Interviewer: The target is an archaeal WD40 repeat domain-containing protein.

Target sequence: MYTPGPEFSCMNNRVVVRSLVTPDGCLVAMDDGLVQWRPHHGTNRRIKLDAIATVMLVIKGPTNRIESAIIGDANGGVTYLTLPMLDIVDKFTVDGGVVRSMCSASPNETSFLVATQGGQVWMVGPNVPRRGVKLFTYDGPISSLRLHDQIIHIQSGWNRASYSMDGSQTTHTNGRQPFEEKAKQRANRRAKILESQQLASDGPQPLMLDLPAVA

Starting binder: MSKKFLEFVKIAEDFAKKHGAKISKYINSNGAYILTVNAPGQILEVDLSDYKDDAKEYFGDPDYELEPPV

Modelled complex:
Amino acid sequence: MYTPGPEFSCMNNRVVVRSLVTPDGCLVAMDDGLVQWRPHHGTNRRIKLDAIATVMLVIKGPTNRIESAIIGDANGGVTYLTLPMLDIVDKFTVDGGVVRSMCSASPNETSFLVATQGGQVWMVGPNVPRRGVKLFTYDGPISSLRLHDQIIHIQSGWNRASYSMDGSQTTHTNGRQPFEEKAKQRANRRAKILESQQLASDGPQPLMLDLPAVA
Amino acid sequence: MSKKFLEFVKIAEDFAKKHGAKISKYINSNGAYILTVNAPGQILEVDLSDYKDDAKEYFGDPDYELEPPV
Repeated sequence: MYTPGPEFSCMNNRVVVRSLVTPDGCLVAMDDGLVQWRPHHGTNRRIKLDAIATVMLVIKGPTNRIESAIIGDANGGVTYLTLPMLDIVDKFTVDGGVVRSMCSASPNETSFLVATQGGQVWMVGPNVPRRGVKLFTYDGPISSLRLHDQIIHIQSGWNRASYSMDGSQTTHTNGRQPFEEKAKQRANRRAKILESQQLASDGPQPLMLDLPAVA
Repeated sequence: MSKKFLEFVKIAEDFAKKHGAKISKYINSNGAYILTVNAPGQILEVDLSDYKDDAKEYFGDPDYELEPPV
């Protein structure tokens, strides 16, 4: 028996928590660990993960077509899947809690960097020692991770840090105080503009333009 | 910009409007241009990688310091 209608999730007792729309179809993650591939053409496929999917990436093969996906979950699981079939190619487990961000670690998409809620950054892959190596731990949750020119860049709140591939921190910055100082400078410039316009006013006040500092 | 690119952008815009949420722009490690909408209890991502030239124009001339998704 079904519970059809506009709230289709009620029929399955599942709620969509994350979707990734791609040119070839959509990956849809449910609140019970179900993940569905919904292609534009062909049959929908599904797989059940051990935990809710929290990060989903699609990967293009040598023909520049989407051929696989990698999915991180709430228990540190990382699952590498074929598309469109959702066959498991490989599976990895990392410590540090929820997988929060992932990116490719190589041009061939055979290894991946994985960042966790606990601040750990791992490299995983079939050719990585023990199938996974912890590169470093950041003191704080990691919200984003990217790799550029062999430098790992992470973000944790206002903090941005970079690391070499050997796990050595190369930079660390906090953007809060510079942001607040620029906001104060903008407010001061706006106050001076308003003061100058009041002193120069000789009639009804014209519409004020929100401009940066006036020379 | 192609009609197909604008259809992908419209998916993110419609979702953002439906949930009263913001669209964020993100470039992942594979160089893919991603639109992200973080709504309460649900995150939508739209992969614009097949429309790279249109995505560059839509994102503007930013470096890679765009605000990442949650």

Designer: All the structures here are model-generated, and the binding effects are predicted from them, not measured.

Interviewer: Is this binder improved by E45V?

Designer: It appears not; predicted binding worsens sharply. Glu45, on the binder's third strand, forms a salt bridge with the target's Arg18. Valine keeps the backbone hydrogen bonds to target Ser19 and Val21 and the contact with Leu20, but cannot pair with arginine, which probably contributes to the loss.

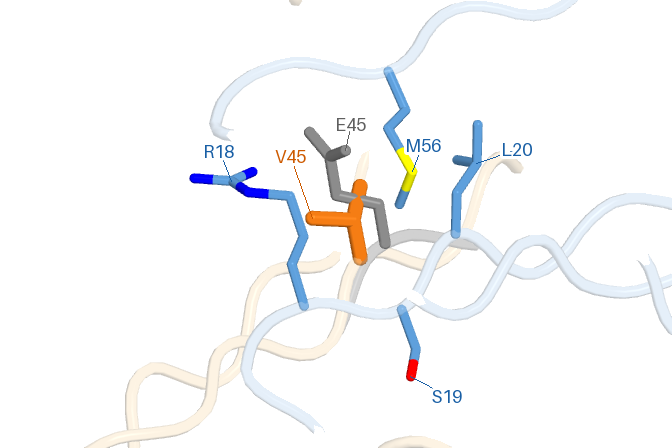
E45V beside target Arg18, Ser19 and Leu20, with the old side chain gray, the new one orange and target residues blue. The close-ups each come from a single predicted structure, whose polar contacts are dashed; only those that persist from model to model count as bonds in the text.

Interviewer: Is L66F harmful or helpful to the complex?

Designer: Neither; the prediction is roughly neutral. The binder's loop residue Leu66 has no consistent partner, whereas phenylalanine rests against target Arg160. The binder repositions and adds hydrogen bonds to the backbone of target Met102 and Ser104, yet these contacts bring no net gain. Leucine stays.

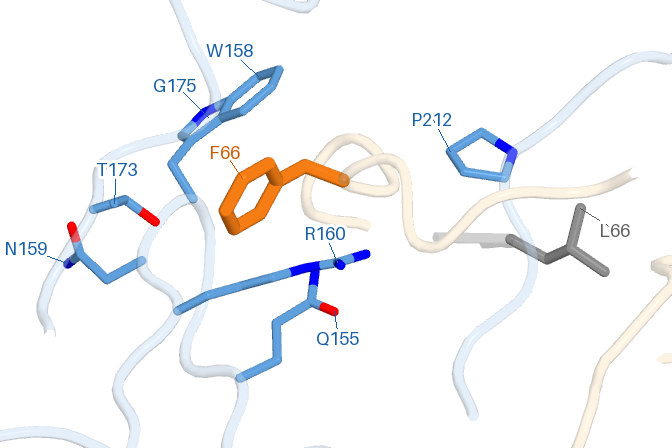
L66F near target Trp158 and Arg160, with the old binder overlaid on the new pose.

Interviewer: What's your best estimate: does E65L strengthen, weaken or preserve binding?

Designer: Preserves it, by this estimate. The binder's Glu65, in the same loop, loses its salt bridge to target Arg160, and leucine finds no lasting contact. That charge pair seems dispensable, perhaps because water competes well for charges on a loop. With nothing gained, the swap is dropped.

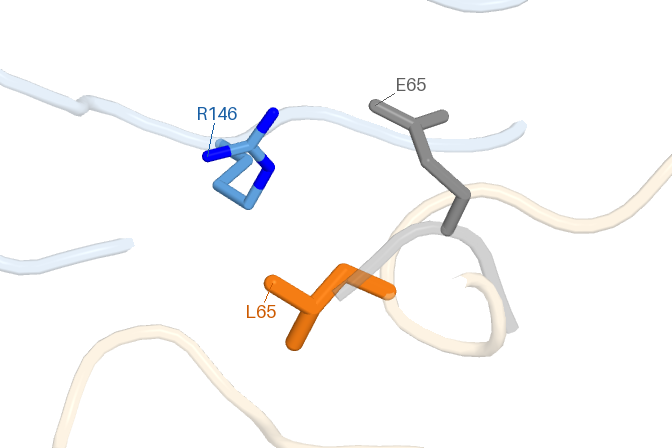
E65L and target Arg146, with the old binder overlaid on the new pose.

Interviewer: Rate D47R as positive, negative or null for affinity.

Designer: Negative, most likely. Asp47, on the binder's third strand, hydrogen-bonds backbone to backbone with target Val21 and touches Thr22. Arginine keeps that bond and adds one to target Val58, but brings a positive charge close to Lys60. Repulsion may outweigh the addition, and binder Asp50 also loses contact with target Pro23.

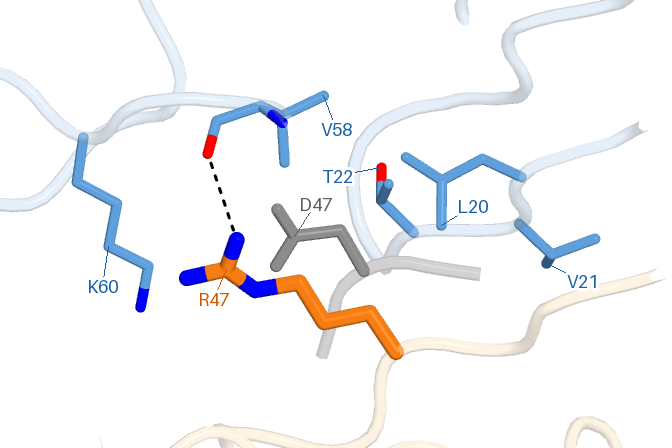
D47R among target Val21, Thr22, Val58 and Lys60.

Interviewer: Does E45F improve binding?

Designer: No, it makes predicted binding worse. The binder's strand pairing survives and the ring lies against target Arg18 and Leu20, but the salt bridge is gone. Binder Gln42 and Ile43 also lose contacts with target Val16 and Arg18, respectively. Nonpolar bulk seems a poor substitute for glutamate.

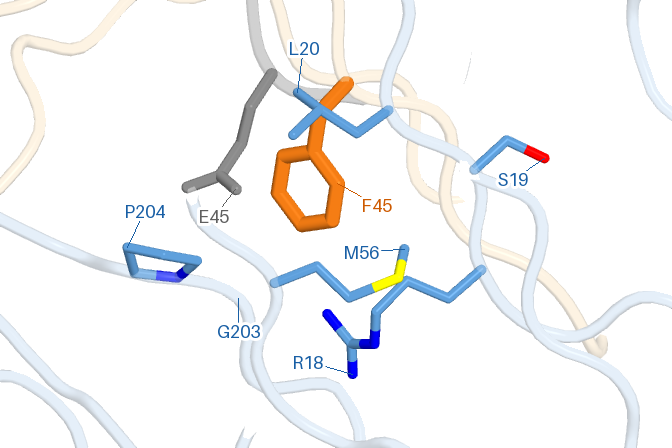
E45F beside target Arg18, Ser19 and Leu20.

Interviewer: Is the binder improved by N30L?

Designer: It appears so, in the prediction. Asn30, in a binder loop, only grazes target Ser104. Leucine nestles against Leu57, Cys103 and Ser104, plausibly covering nonpolar surface that suits it better than an amide. As the binder resettles, its Ser29 hydrogen-bonds to the backbone of target Met102, and its Glu65 meets target Lys182. This variant becomes the best design so far, and the next swap builds on it.

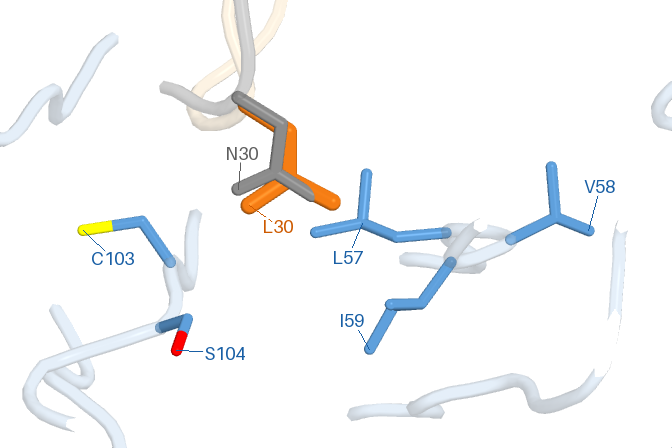
N30L near target Leu57, Cys103 and Ser104, with the old binder overlaid on the new pose.

Interviewer: Is K10Y harmful or helpful?

Designer: Neither; it comes out roughly neutral in the model. Lys10, on the binder's first helix, only brushes target Leu209, and tyrosine makes no stable contact. An aromatic ring presumably offers little without a surface to cover, so lysine stays.

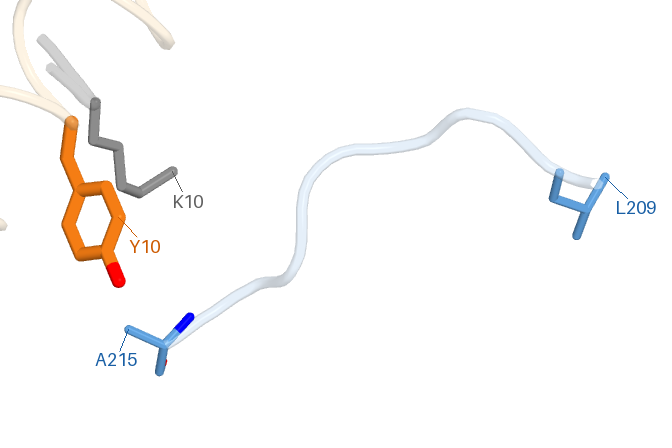
K10Y with target Leu209 and Ala215.

Interviewer: Would you estimate that E45D strengthens, weakens or preserves binding?

Designer: Weakens, by this estimate. Aspartate retains the salt bridge with target Arg18, the backbone bonds and the Leu20 contact, so the contacts alone don't explain it. Being one carbon shorter, it may reach the arginine less comfortably, and it generally favors strands less than glutamate does.

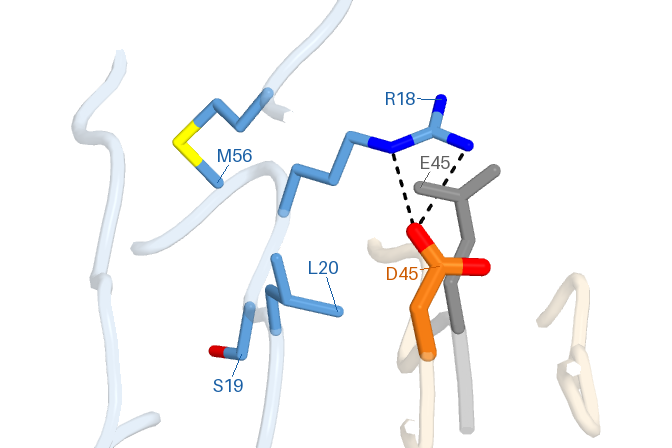
E45D beside target Arg18, Ser19 and Leu20.

Interviewer: How would you rate S29M for affinity: positive, negative or null?

Designer: Strongly negative, most likely. The binder's loop residue Ser29 hydrogen-bonds to the backbone of target Met102 and touches Cys103. Methionine touches Cys103 and Ser104 but loses the bond, and neighboring binder Leu30 comes away from target Leu57 and Cys103. New contacts elsewhere don't compensate. I infer that a small polar residue lets this loop sit close.

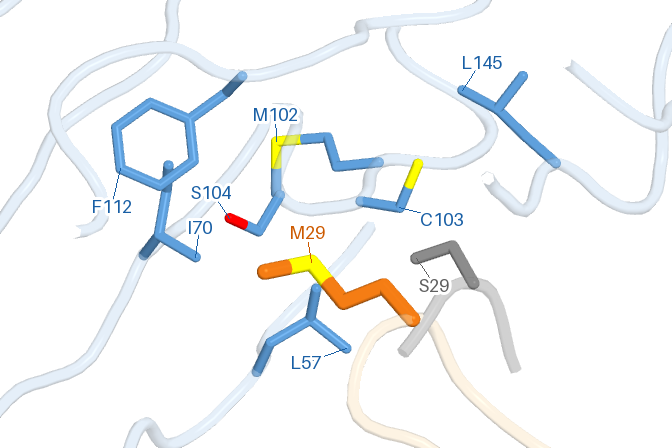
S29M among target Leu57, Met102, Cys103 and Ser104.

Interviewer: Does I11V improve binding?

Designer: No, it's predicted to be roughly neutral. In the best design so far, Ile11 on the first helix makes only slight contact with target Val21, and valine does the same. Removing one carbon seems to cost little at so light a contact. Isoleucine is kept.

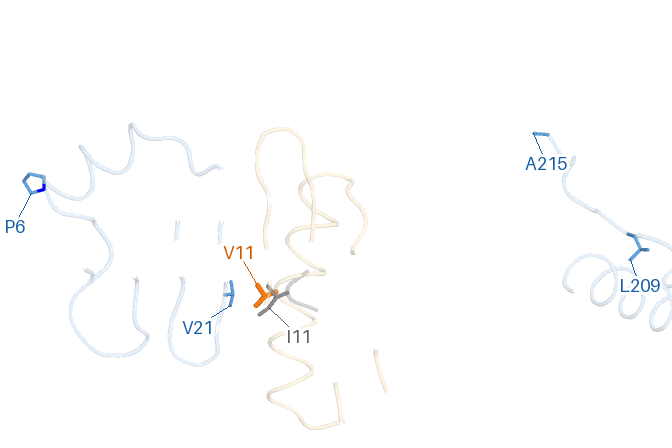
I11V near target Pro6 and Val21.

Interviewer: Is the binder improved by L44I?

Designer: It appears not; modelled binding worsens. Leu44, on the binder's third strand, leans on target Pro6, while isoleucine merely skims Ser19 and Val21. Binder Phe8 also loses its contacts with target Thr22 and Pro23. The two side chains are the same size, so branching nearer the backbone may be what disturbs the fit.

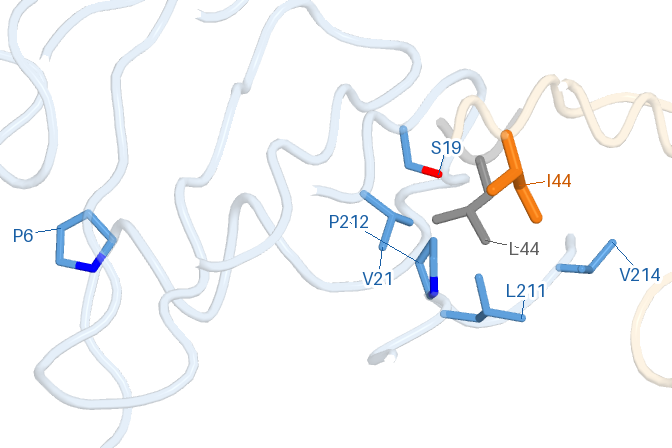
L44I near target Pro6, Ser19 and Val21.

Interviewer: Is F8D harmful or helpful to the complex?

Designer: Very harmful, according to the prediction. Phe8, on the binder's first helix, covers target Val21, Thr22 and Pro23. With aspartate, the binder can't be placed reliably, so I can't describe new contacts. A short, charged side chain is probably ill suited to that largely nonpolar patch.

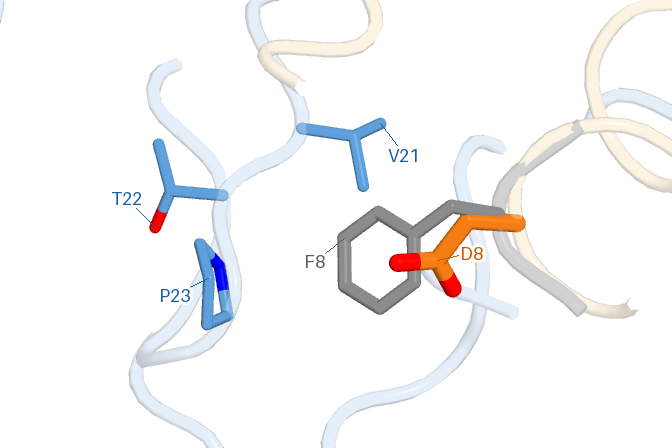
F8D with target Val21, Thr22 and Pro23, the variant overlaid on the earlier design's pose.

Interviewer: Your best estimate for P68A: does it strengthen, weaken or preserve binding?

Designer: Preserves it, by this estimate. Pro68, in the binder's tail, lies against target Gly157 and Trp158. Alanine meets Trp158 and Phe179, while binder Pro69 takes up Gly157 and Trp158. The tail seems able to trade one set of contacts for another. Proline stays.

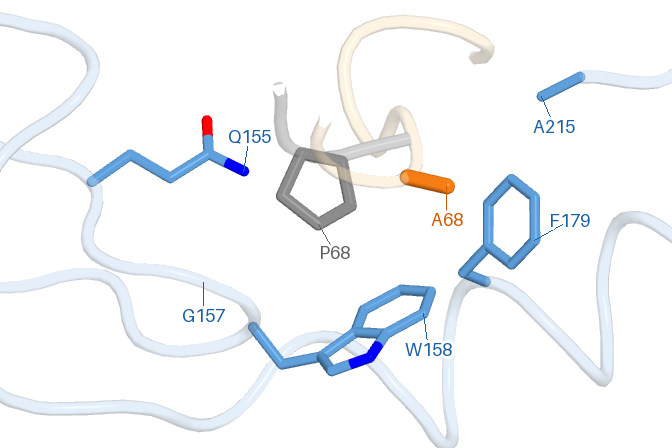
P68A near target Gly157, Trp158 and Phe179.

Interviewer: Now that the binder carries Leu30, rate L66F as positive, negative or null for affinity.

Designer: Positive, most likely. Binder Leu66 has only glancing contact with target Arg160 and Phe179. Phenylalanine settles against Arg160, whose positive charge can suit an aromatic ring. The backbone of binder Ile27 gains a hydrogen bond to target Arg146, and binder Pro68 and Pro69 reach Phe179 and Gly157, though binder Glu65 and Glu67 lose contacts. The same swap was neutral with Asn30, so its benefit may depend on how Leu30 seats the binder. This becomes the best design so far.

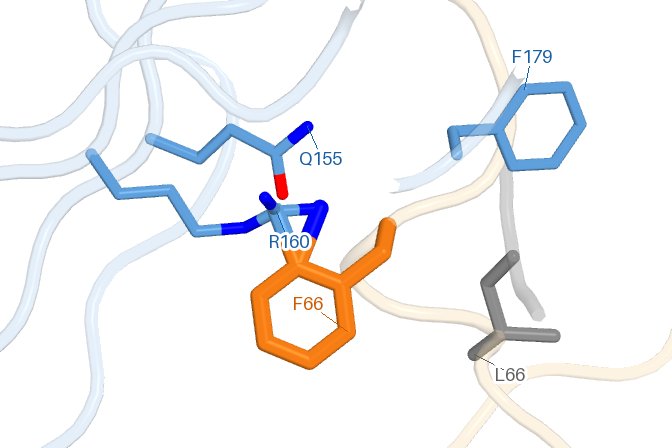
L66F near target Gln155, Arg160 and Phe179.

Interviewer: With Leu30 and Phe66 both present, does E45D improve binding?

Designer: No, it makes predicted binding much worse. Aspartate again keeps the salt bridge to target Arg18 and the strand contacts, leaving the loss without a clear explanation. Charge alone seems insufficient, and glutamate's reach may matter too.

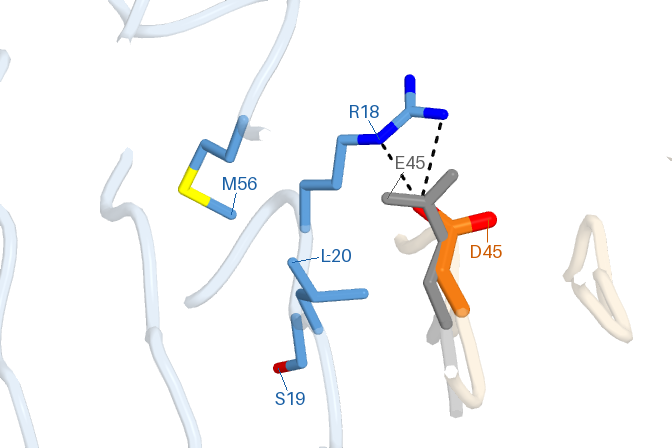
E45D in the Leu30 and Phe66 binder, beside target Arg18, Ser19 and Leu20.

Interviewer: Which design comes out best overall?

Designer: The N30L/L66F variant. It has a confidently modelled interface and is predicted to bind better than the starting binder.

Its sequence: MSKKFLEFVKIAEDFAKKHGAKISKYINSLGAYILTVNAPGQILEVDLSDYKDDAKEYFGDPDYEFEPPV

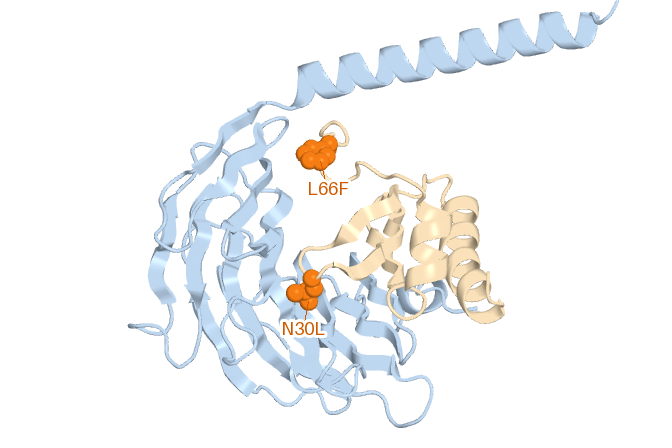
The whole final complex, with the target pale blue, the binder pale orange and side chains that differ from the start as orange spheres.

Interviewer: What does this target want from a binder?

Designer: The predictions favor a strand whose backbone, at binder positions 43, 45 and 47, pairs with target Val17, Ser19 and Val21. Along it, they prefer glutamate at 45 facing target Arg18, leucine over isoleucine at 44, and aspartate over arginine at 47, near target Lys60.

Around that strand, they favor binder Phe8 over the target's Val21 to Pro23, a small hydrogen-bonding serine at 29 by target Met102, and nonpolar Leu30 against target Leu57 and Cys103. With Leu30 present, an aromatic ring at 66 suits target Arg160. Binder positions 10, 11, 65 and 68 tolerate the swaps tried.

They argue against shortening or neutralizing binder Glu45, putting positive charge at 47, adding bulk at 29, or trading the ring at 8 for an acid.